The target is human carboxypeptidase Z (CPZ), represented by this segment: NPAGECHRPPAADSATCVDLQLRTCSDAAYNHTTFPNLLQHRSWEVVEASSEYILLSVLHQLLEGQCNPDLRLLGCAVLAPRCEGGWVRRPCRHICEGLREVCQPAFDAIDMAWPYFLDCHRYFTREDEGCYDP

The starting binder is a nanobody: QVQLQESGGGLVQPGGSLRLSCAASGFTFDSYAMSWVRQAPGEGREWVSSISSSGGRTWYADSVKGRFTIARDNVKNTLYLLMDSLKSDDTAVYYCAKPYSRGYWFPFDYWGQGTQVTVSS

Backbone model:
């Protein structure tokens, strides 16, 4: 089995699609997600106790309405990624990059760096790889 | 070793007041912003308030704005949350949280053990 180590078990084999249950993400364009999410959280309890979700749930308040809902929905695509027919869809990189450019001044105004869990190269894929626009 | 110890919680009637304290040690307290986060039974954690390292800037969740006041004493290495006009929805365990980096108050890398606030009607 020389290709056995190269045979990537799909992240999608953990992709039993479950109902999206995050209130902060209730207006997402999809209703199903999976665990682990893109940050490797394995349950709603873990997600809802995480710094990432805590920040995401209040970003609109901190930024005084700027970038909402697009920034919030971008974060939802990381914490509760779209799950379709057993497959996880990754959010699009160009959407992340565009939003970062537009929103960075609002983050600067509150002395906050762009969130590490919204790293456009780590969690977001190119459009030619079948990404999802959140 | 970083240690955060919350105190001052208790049982209070609606409309009442409490002052929470968080004693900090094991790090340079006056170099870090600090935060209060709360968790009601069966709920996720909810950010409540943050304060800059000097105390010159404060931030509040909409649910507590006007009722709660965050403060710090950098001589005593203590963080405070002054809670007025308490409501049943404020019932939760309240945690003091330290951020990973200086200059930013997110993400949090250390939490205290929490102090219980119960507002019963």
């Amino acid at each position: 089995n020389p290709a056995g180590e190269c045979h990537r078990p799909p992240a999608a084999d953990s992709a039993t699609c479950v109902d999206l249950q995050l209130r902060t993400c209730s207006d997402a364009a999809y209703n199903h997600t999976t665990f682990p999410n893109l940050l490797q959280h394995r349950s709603w309890e873990v997600v809802e106790a995480s710094s990432e979700y805590i920040l995401l749930s209040v970003l609109h308040q901190l930024l005084e309405g700027q970038c909402n809902p697009d920034l919030r929905l971008l974060g939802c695509a990381v914490l509760a990624p779209r799950c379709e027919g057993g497959w996880v869809r990754r959010p699009c990189r160009h959407i992340c990059e565009g939003l970062r450019e537009v929103c960075q001044p609002a983050f600067d105004a509150i002395d906050m760096a762009w969130p590490y869990f919204l790293d456009c190269h780590r969690y977001f894929t190119r459009e030619d790889e079948g990404c999802y626009d959140p | 070793q970083v240690q955060l110890q919350e105190s001052g919680g208790g049982l209070v009637q609606p409309g009442g007041s409490l002052r929470l304290s968080c004693a900090a040690s094991g790090f340079t307290f006056d170099s870090y912003a600090m935060s209060w986060v709360r968790q009601a039974p069966g709920e996720g954690r909810e950010w409540v308030s943050s304060i800059s390292s000097s105390g010159g800037r404060t931030w509040y969740a909409d649910s507590v704005k006007g009722r709660f006041t965050i403060a710090r004493d950098n001589v005593k290495n203590t963080l405070y949350l002054l809670m007025d006009s308490l409501k049943s929805d404020d019932t939760a365990v309240y945690y003091c949280a330290k951020p990973y980096s200086r200059g930013y108050w997110f993400p949090f890398d250390y939490w205290g053990q929490g102090t219980q606030v119960t507002v019963s009607s």

The site on CPZ combines a helical stretch from Glu48 to Leu62 with a second stretch, Asp108 to Phe117, that runs from helix into loop. The nanobody meets it with CDR2, CDR3 and part of its framework. Residues are numbered sequentially along each chain, not by an antibody scheme. All structures and effects on binding here are a prediction model's presumably sensible guesses, and none is measured.

The first design swaps the binder's tryptophan 105 to phenylalanine in CDR3, where the tryptophan rests against the target's Leu62 and Met112. It ranks far worse, so the starting sequence remains the template, the best design so far. The model finds no convincing placement for this nanobody, which suggests that the larger ring helps anchor the loop.

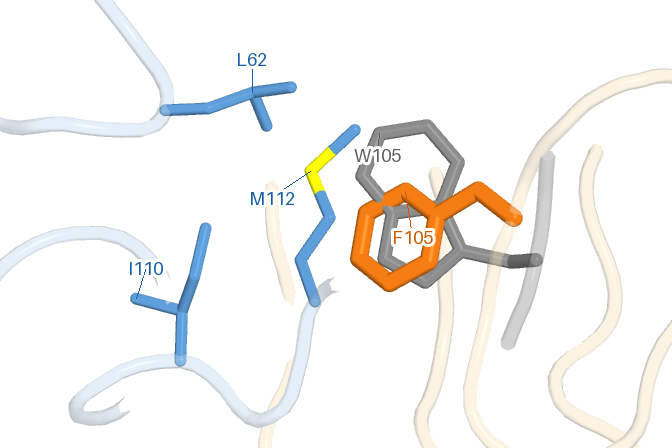
Tryptophan 105 to phenylalanine, with the old side chain in gray, the new one in orange and the target's Leu62, Ile110 and Met112 in blue. These views use one predicted model apiece and draw its polar contacts as dashes; the text counts only contacts that most of the models share.

Next, alanine 33 to glycine in CDR1 is paired with phenylalanine 106 to methionine in CDR3. Ala33 has no lasting contact with CPZ, while Phe106 lies against its Ser51, Glu52, Leu55, Tyr116 and Phe117. The modelled interface improves, and this becomes the template. Met106 settles on the target's Ile54, Leu55 and Val58, and the binder's Val37 and Trp105 gain contacts on that helix. Flexible methionine may suit this greasy surface, though Gly33 could contribute without touching it.

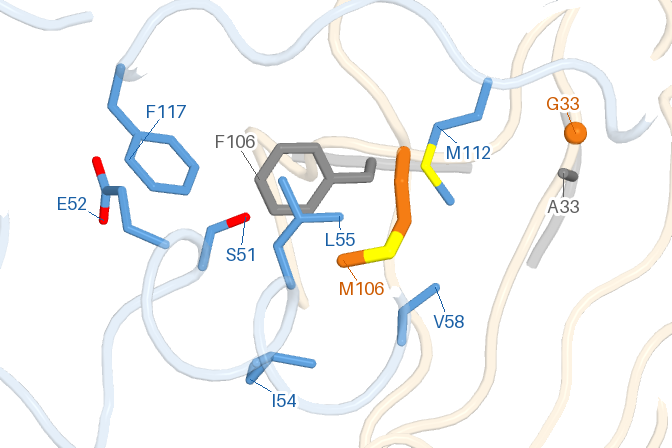
Phenylalanine 106 to methionine and alanine 33 to glycine, with target residues including Ile54, Leu55, Val58 and Phe117.

Serine 31 to aspartate puts a charge at a CDR1 position outside the interface. The ranking is essentially unchanged, and the template keeps serine. A few contacts rearrange elsewhere, but Asp31 also has no steady partner, which may be why it matters so little.

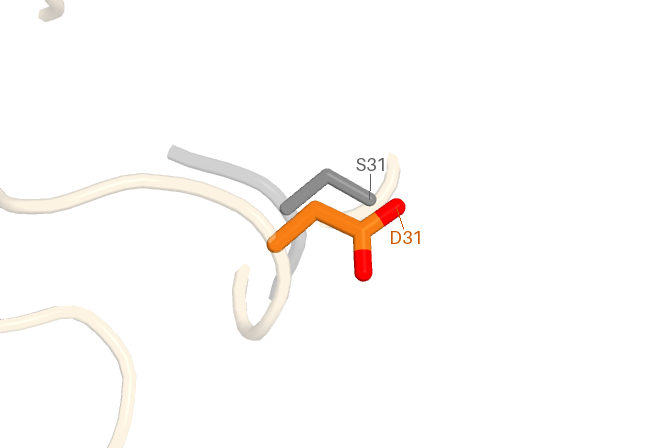
Serine 31 to aspartate, with no target residue near enough to draw.

In CDR2, tryptophan 59 to tyrosine replaces a ring that touches the target's Leu62, Ile110 and Asp111. This design probably ranks worse, so Trp59 stays. Tyrosine still reaches Leu62 and Ile110 and hydrogen-bonds to Asp111 and the Ile110 backbone, but the binder's Val37 and Met106 lose the target's Ile54. The new bonds may not make up for the lost packing.

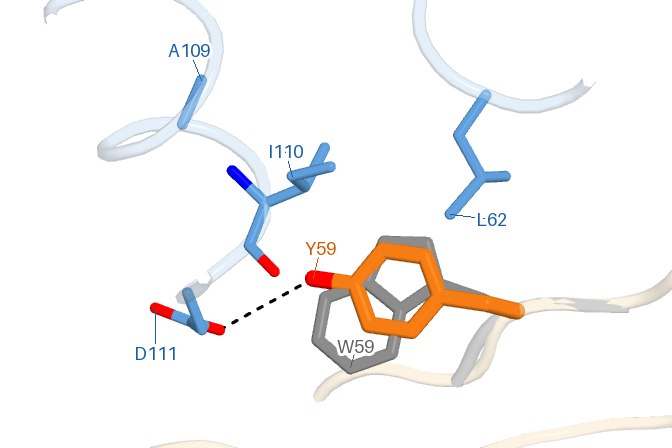
Tryptophan 59 to tyrosine beside the target's Leu62, Ile110 and Asp111.

Two CDR3 swaps follow, tyrosine 100 to leucine and phenylalanine 108 to serine. Tyr100 leans on the target's Tyr116, while Phe108 covers its Ser51 and Ile54 and makes a backbone hydrogen bond to Ser51. The modelled interface deteriorates sharply, and both are dropped. Leu100 has no stable contact, Ser108 keeps only the backbone bond, and the nanobody shifts on the site. Lost aromatic packing is the likely cause, though either swap could dominate.

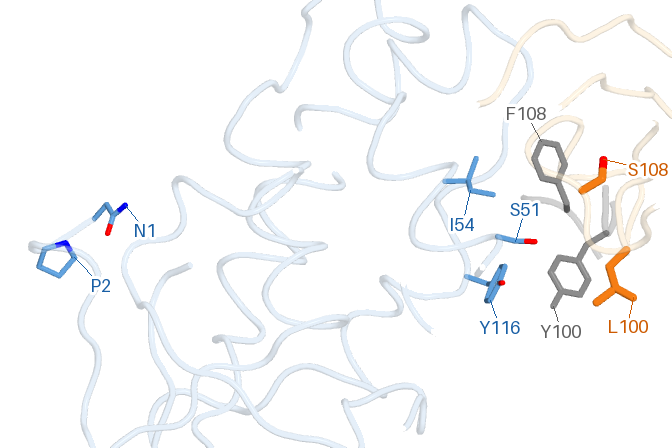
Tyrosine 100 to leucine and phenylalanine 108 to serine, with target residues including Ser51, Ile54 and Tyr116.

Lysine 98 to arginine and arginine 102 to lysine exchange positive side chains at CDR3 positions that do not engage CPZ. The pair is expected to hurt and is left out. Neither new residue engages it either, yet the binder's Trp59 and Trp105 lose touch with the target's Asp111, perhaps through a change in loop shape.

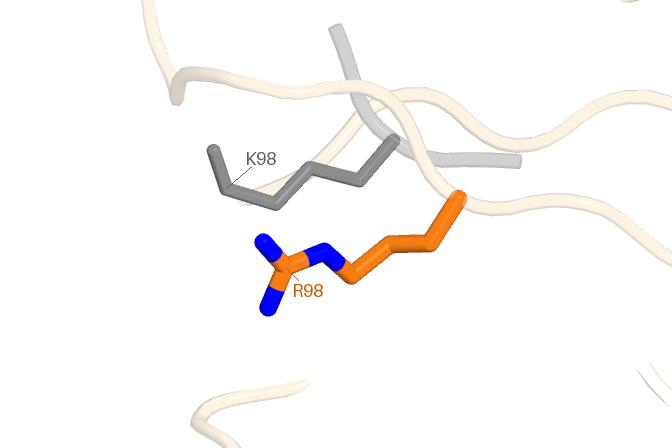
Lysine 98 to arginine, with no target residue in range.

Another design combines glycine 33 to alanine with two CDR2 swaps, serine 52 to asparagine and serine 53 to proline. Of the old residues, only Ser52 so much as grazes the target, at Asp111. It ranks worse, leaving the template as it is. None of the replacements holds a contact, and the binder's Tyr104 loses the target's Asp111 and Met112. Stiffer backbones might alter how the loops sit together.

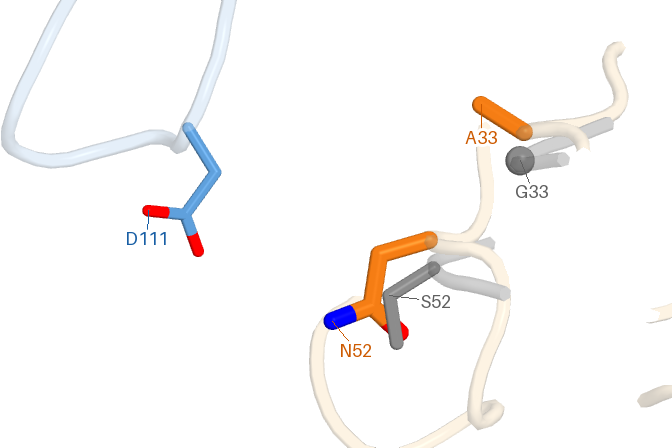
Serine 52 to asparagine and glycine 33 to alanine, with the target's Asp111.

Back in CDR3, methionine 106 to phenylalanine comes with phenylalanine 108 to tyrosine. Met106 sits on the target's Ile54, Leu55 and Val58, and Phe108 on its Ser51 and Ile54. This design ranks better and takes over as the template. Phe106 bridges both stretches of the site, touching Ile54, Leu55, Met112 and Phe117, while Tyr108 keeps its predecessor's contacts. Since Phe106 was also in the starting sequence, its value may depend on having Gly33 or Tyr108.

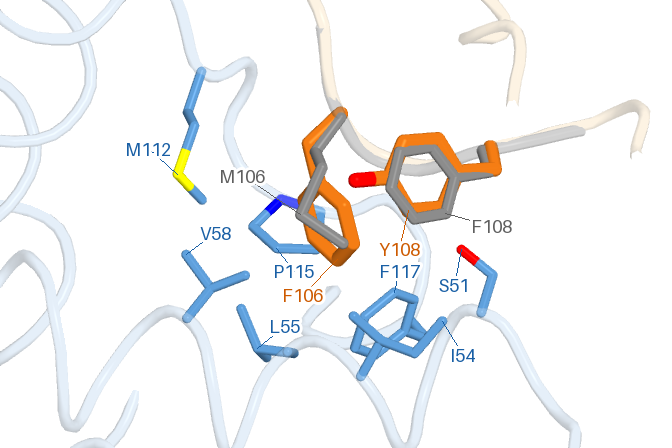
Methionine 106 to phenylalanine and phenylalanine 108 to tyrosine, with target residues including Ser51, Ile54, Leu55, Met112 and Phe117.

Serine 52 to asparagine and serine 53 to proline now accompany tyrosine 108 to phenylalanine. Ser52 brushes the target's Asp111, Ser53 has no partner, and Tyr108 holds the target's Ser51 and Ile54. The modelled interface deteriorates, so none is kept. The CDR2 positions engage no more than before, while Phe108 only skims Ser51 and the framework loses contacts with the target helix. The CDR2 pair has now appeared in two poorer designs, so the missing hydroxyl may not be to blame.

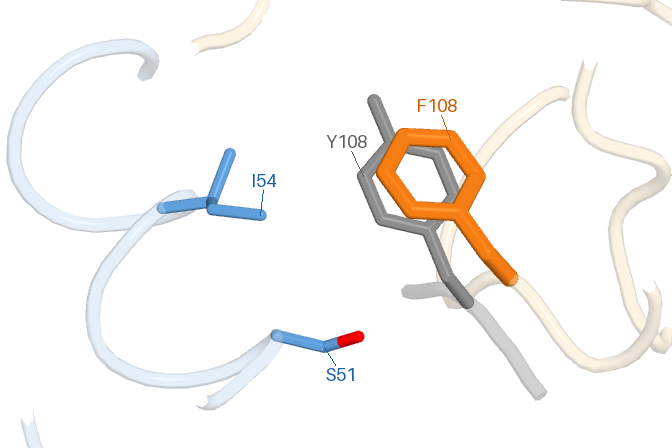
Tyrosine 108 to phenylalanine beside the target's Ser51 and Ile54.

The next design swaps arginine 102 to glycine and tyrosine 108 to tryptophan. Arg102 has no regular contact, whereas Tyr108 lies over the target's Ser51 and Ile54. Together the swaps are expected to help, and both enter the template. Trp108 covers the same residues without the backbone bond, and the binder's Phe106 gains the target's Ser51 and Tyr116, though some framework contacts go. A broader ring, a more flexible loop or both could be responsible.

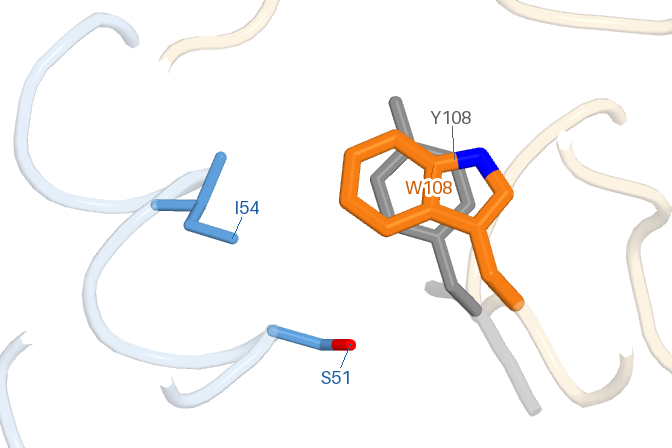
Tyrosine 108 to tryptophan beside the target's Ser51 and Ile54.

Serine 101 to threonine and glycine 102 to lysine enlarge two CDR3 residues with no hold on CPZ. The result probably ranks worse and is set aside. Neither new side chain finds a partner, so the contacts offer no explanation.

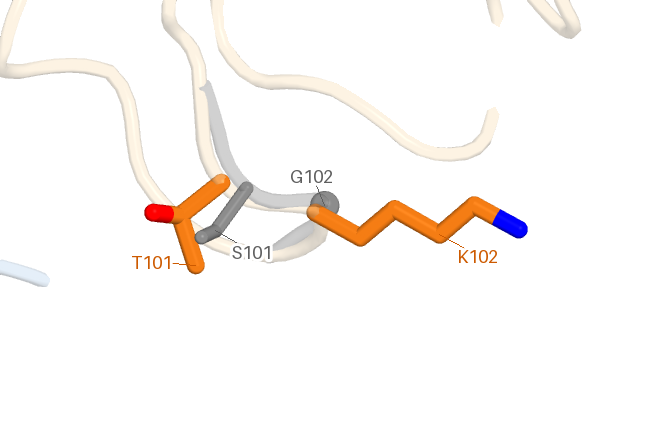
Serine 101 to threonine and glycine 102 to lysine, with no target residue close enough to show.

Arginine 57 to tyrosine changes a CDR2 residue that forms a salt bridge with the target's Asp111 and a hydrogen bond to its Ala109 backbone. The swap is expected to hurt, and Arg57 stays. Tyr57 loses both interactions, presumably because a neutral ring cannot stand in for arginine's long, charged side chain.

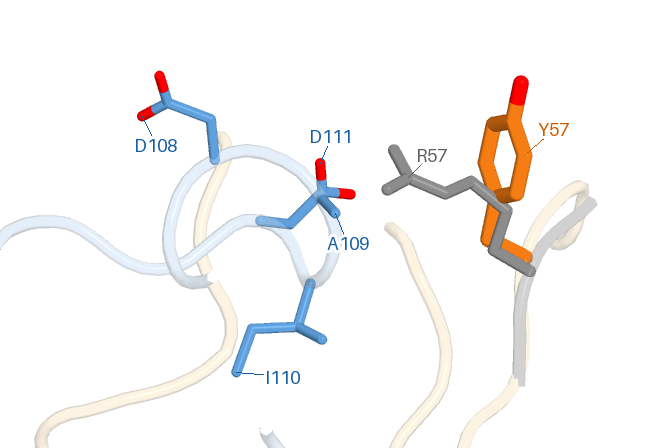
Arginine 57 to tyrosine near the target's Asp108, Ala109, Ile110 and Asp111.

Glycine 102 to lysine is then made alone, at a position still free of steady target contacts. It ranks slightly worse, so the template keeps glycine. Lysine adds no contact, and the small preference may reflect the backbone shapes that glycine allows.

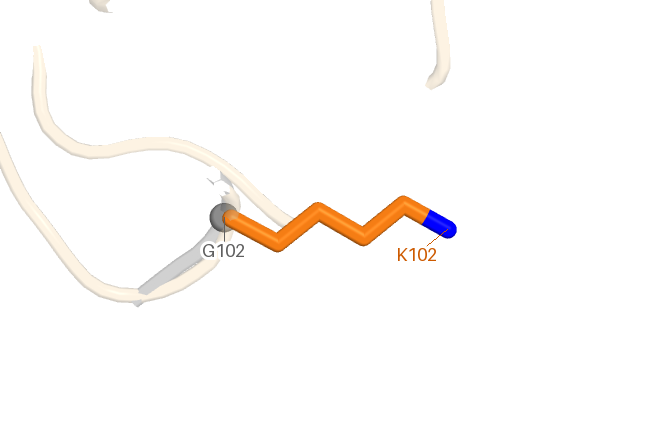
Glycine 102 to lysine, with no target residue nearby.

Tyrosine 104 to isoleucine replaces a CDR3 ring lying along the target's Asp111, Met112 and Ala113. The design ranks far worse and is discarded. Ile104 makes no lasting contact, and the binder's Trp59 and Trp105 lose interactions with the target's Ile110. A short, branched side chain probably cannot cover this loop as the flat ring does.

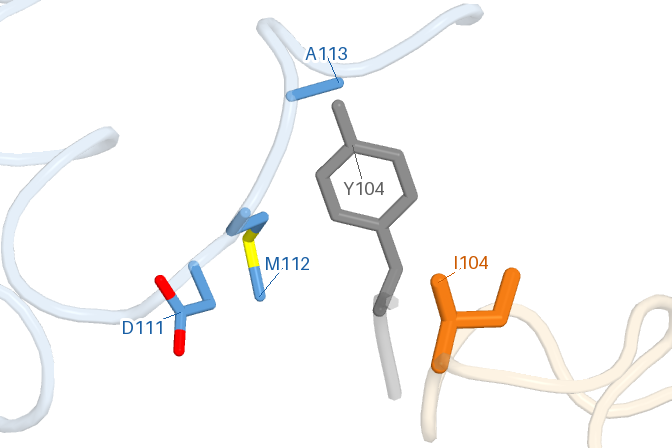
Tyrosine 104 to isoleucine beside the target's Asp111, Met112 and Ala113.

The best design overall carries alanine 33 to glycine, arginine 102 to glycine and phenylalanine 108 to tryptophan. It ranks far better than the start, and its interface is predicted with confidence. Its sequence is: QVQLQESGGGLVQPGGSLRLSCAASGFTFDSYGMSWVRQAPGEGREWVSSISSSGGRTWYADSVKGRFTIARDNVKNTLYLLMDSLKSDDTAVYYCAKPYSGGYWFPWDYWGQGTQVTVSS

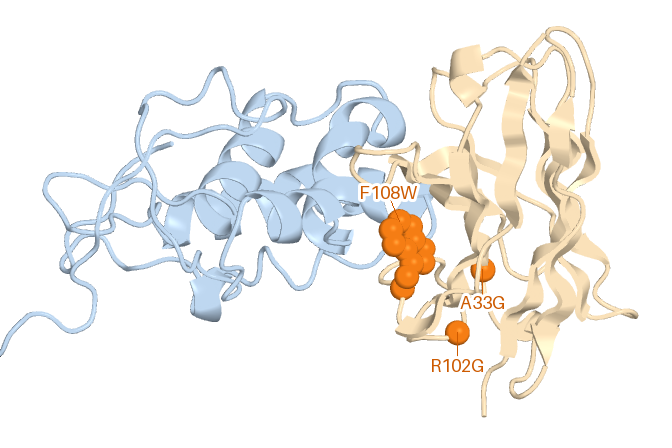
The final complex, with CPZ in pale blue, the nanobody in pale orange and side chains that differ from the start as orange spheres.

Against this site, the predictions favor an aromatic CDR3: Tyr104 along the target's Asp111 to Ala113, Trp105 on its Leu62 and Met112, Phe106 bridging its Leu55 and Phe117, and a large ring at binder position 108 over its Ser51 and Ile54. In CDR2 they favor positively charged Arg57 facing the target's Asp111, probably with tryptophan at 59. Glycines at binder positions 33 and 102 accompany the better designs without contacting CPZ.

The swaps to avoid, by these predictions, are above all those that shrink the rings at 104 or 105 or remove those at 100 and 108 together. Replacing Arg57 with a neutral ring also looks costly, and asparagine and proline at 52 and 53 deserve caution, although that pair is never tested alone.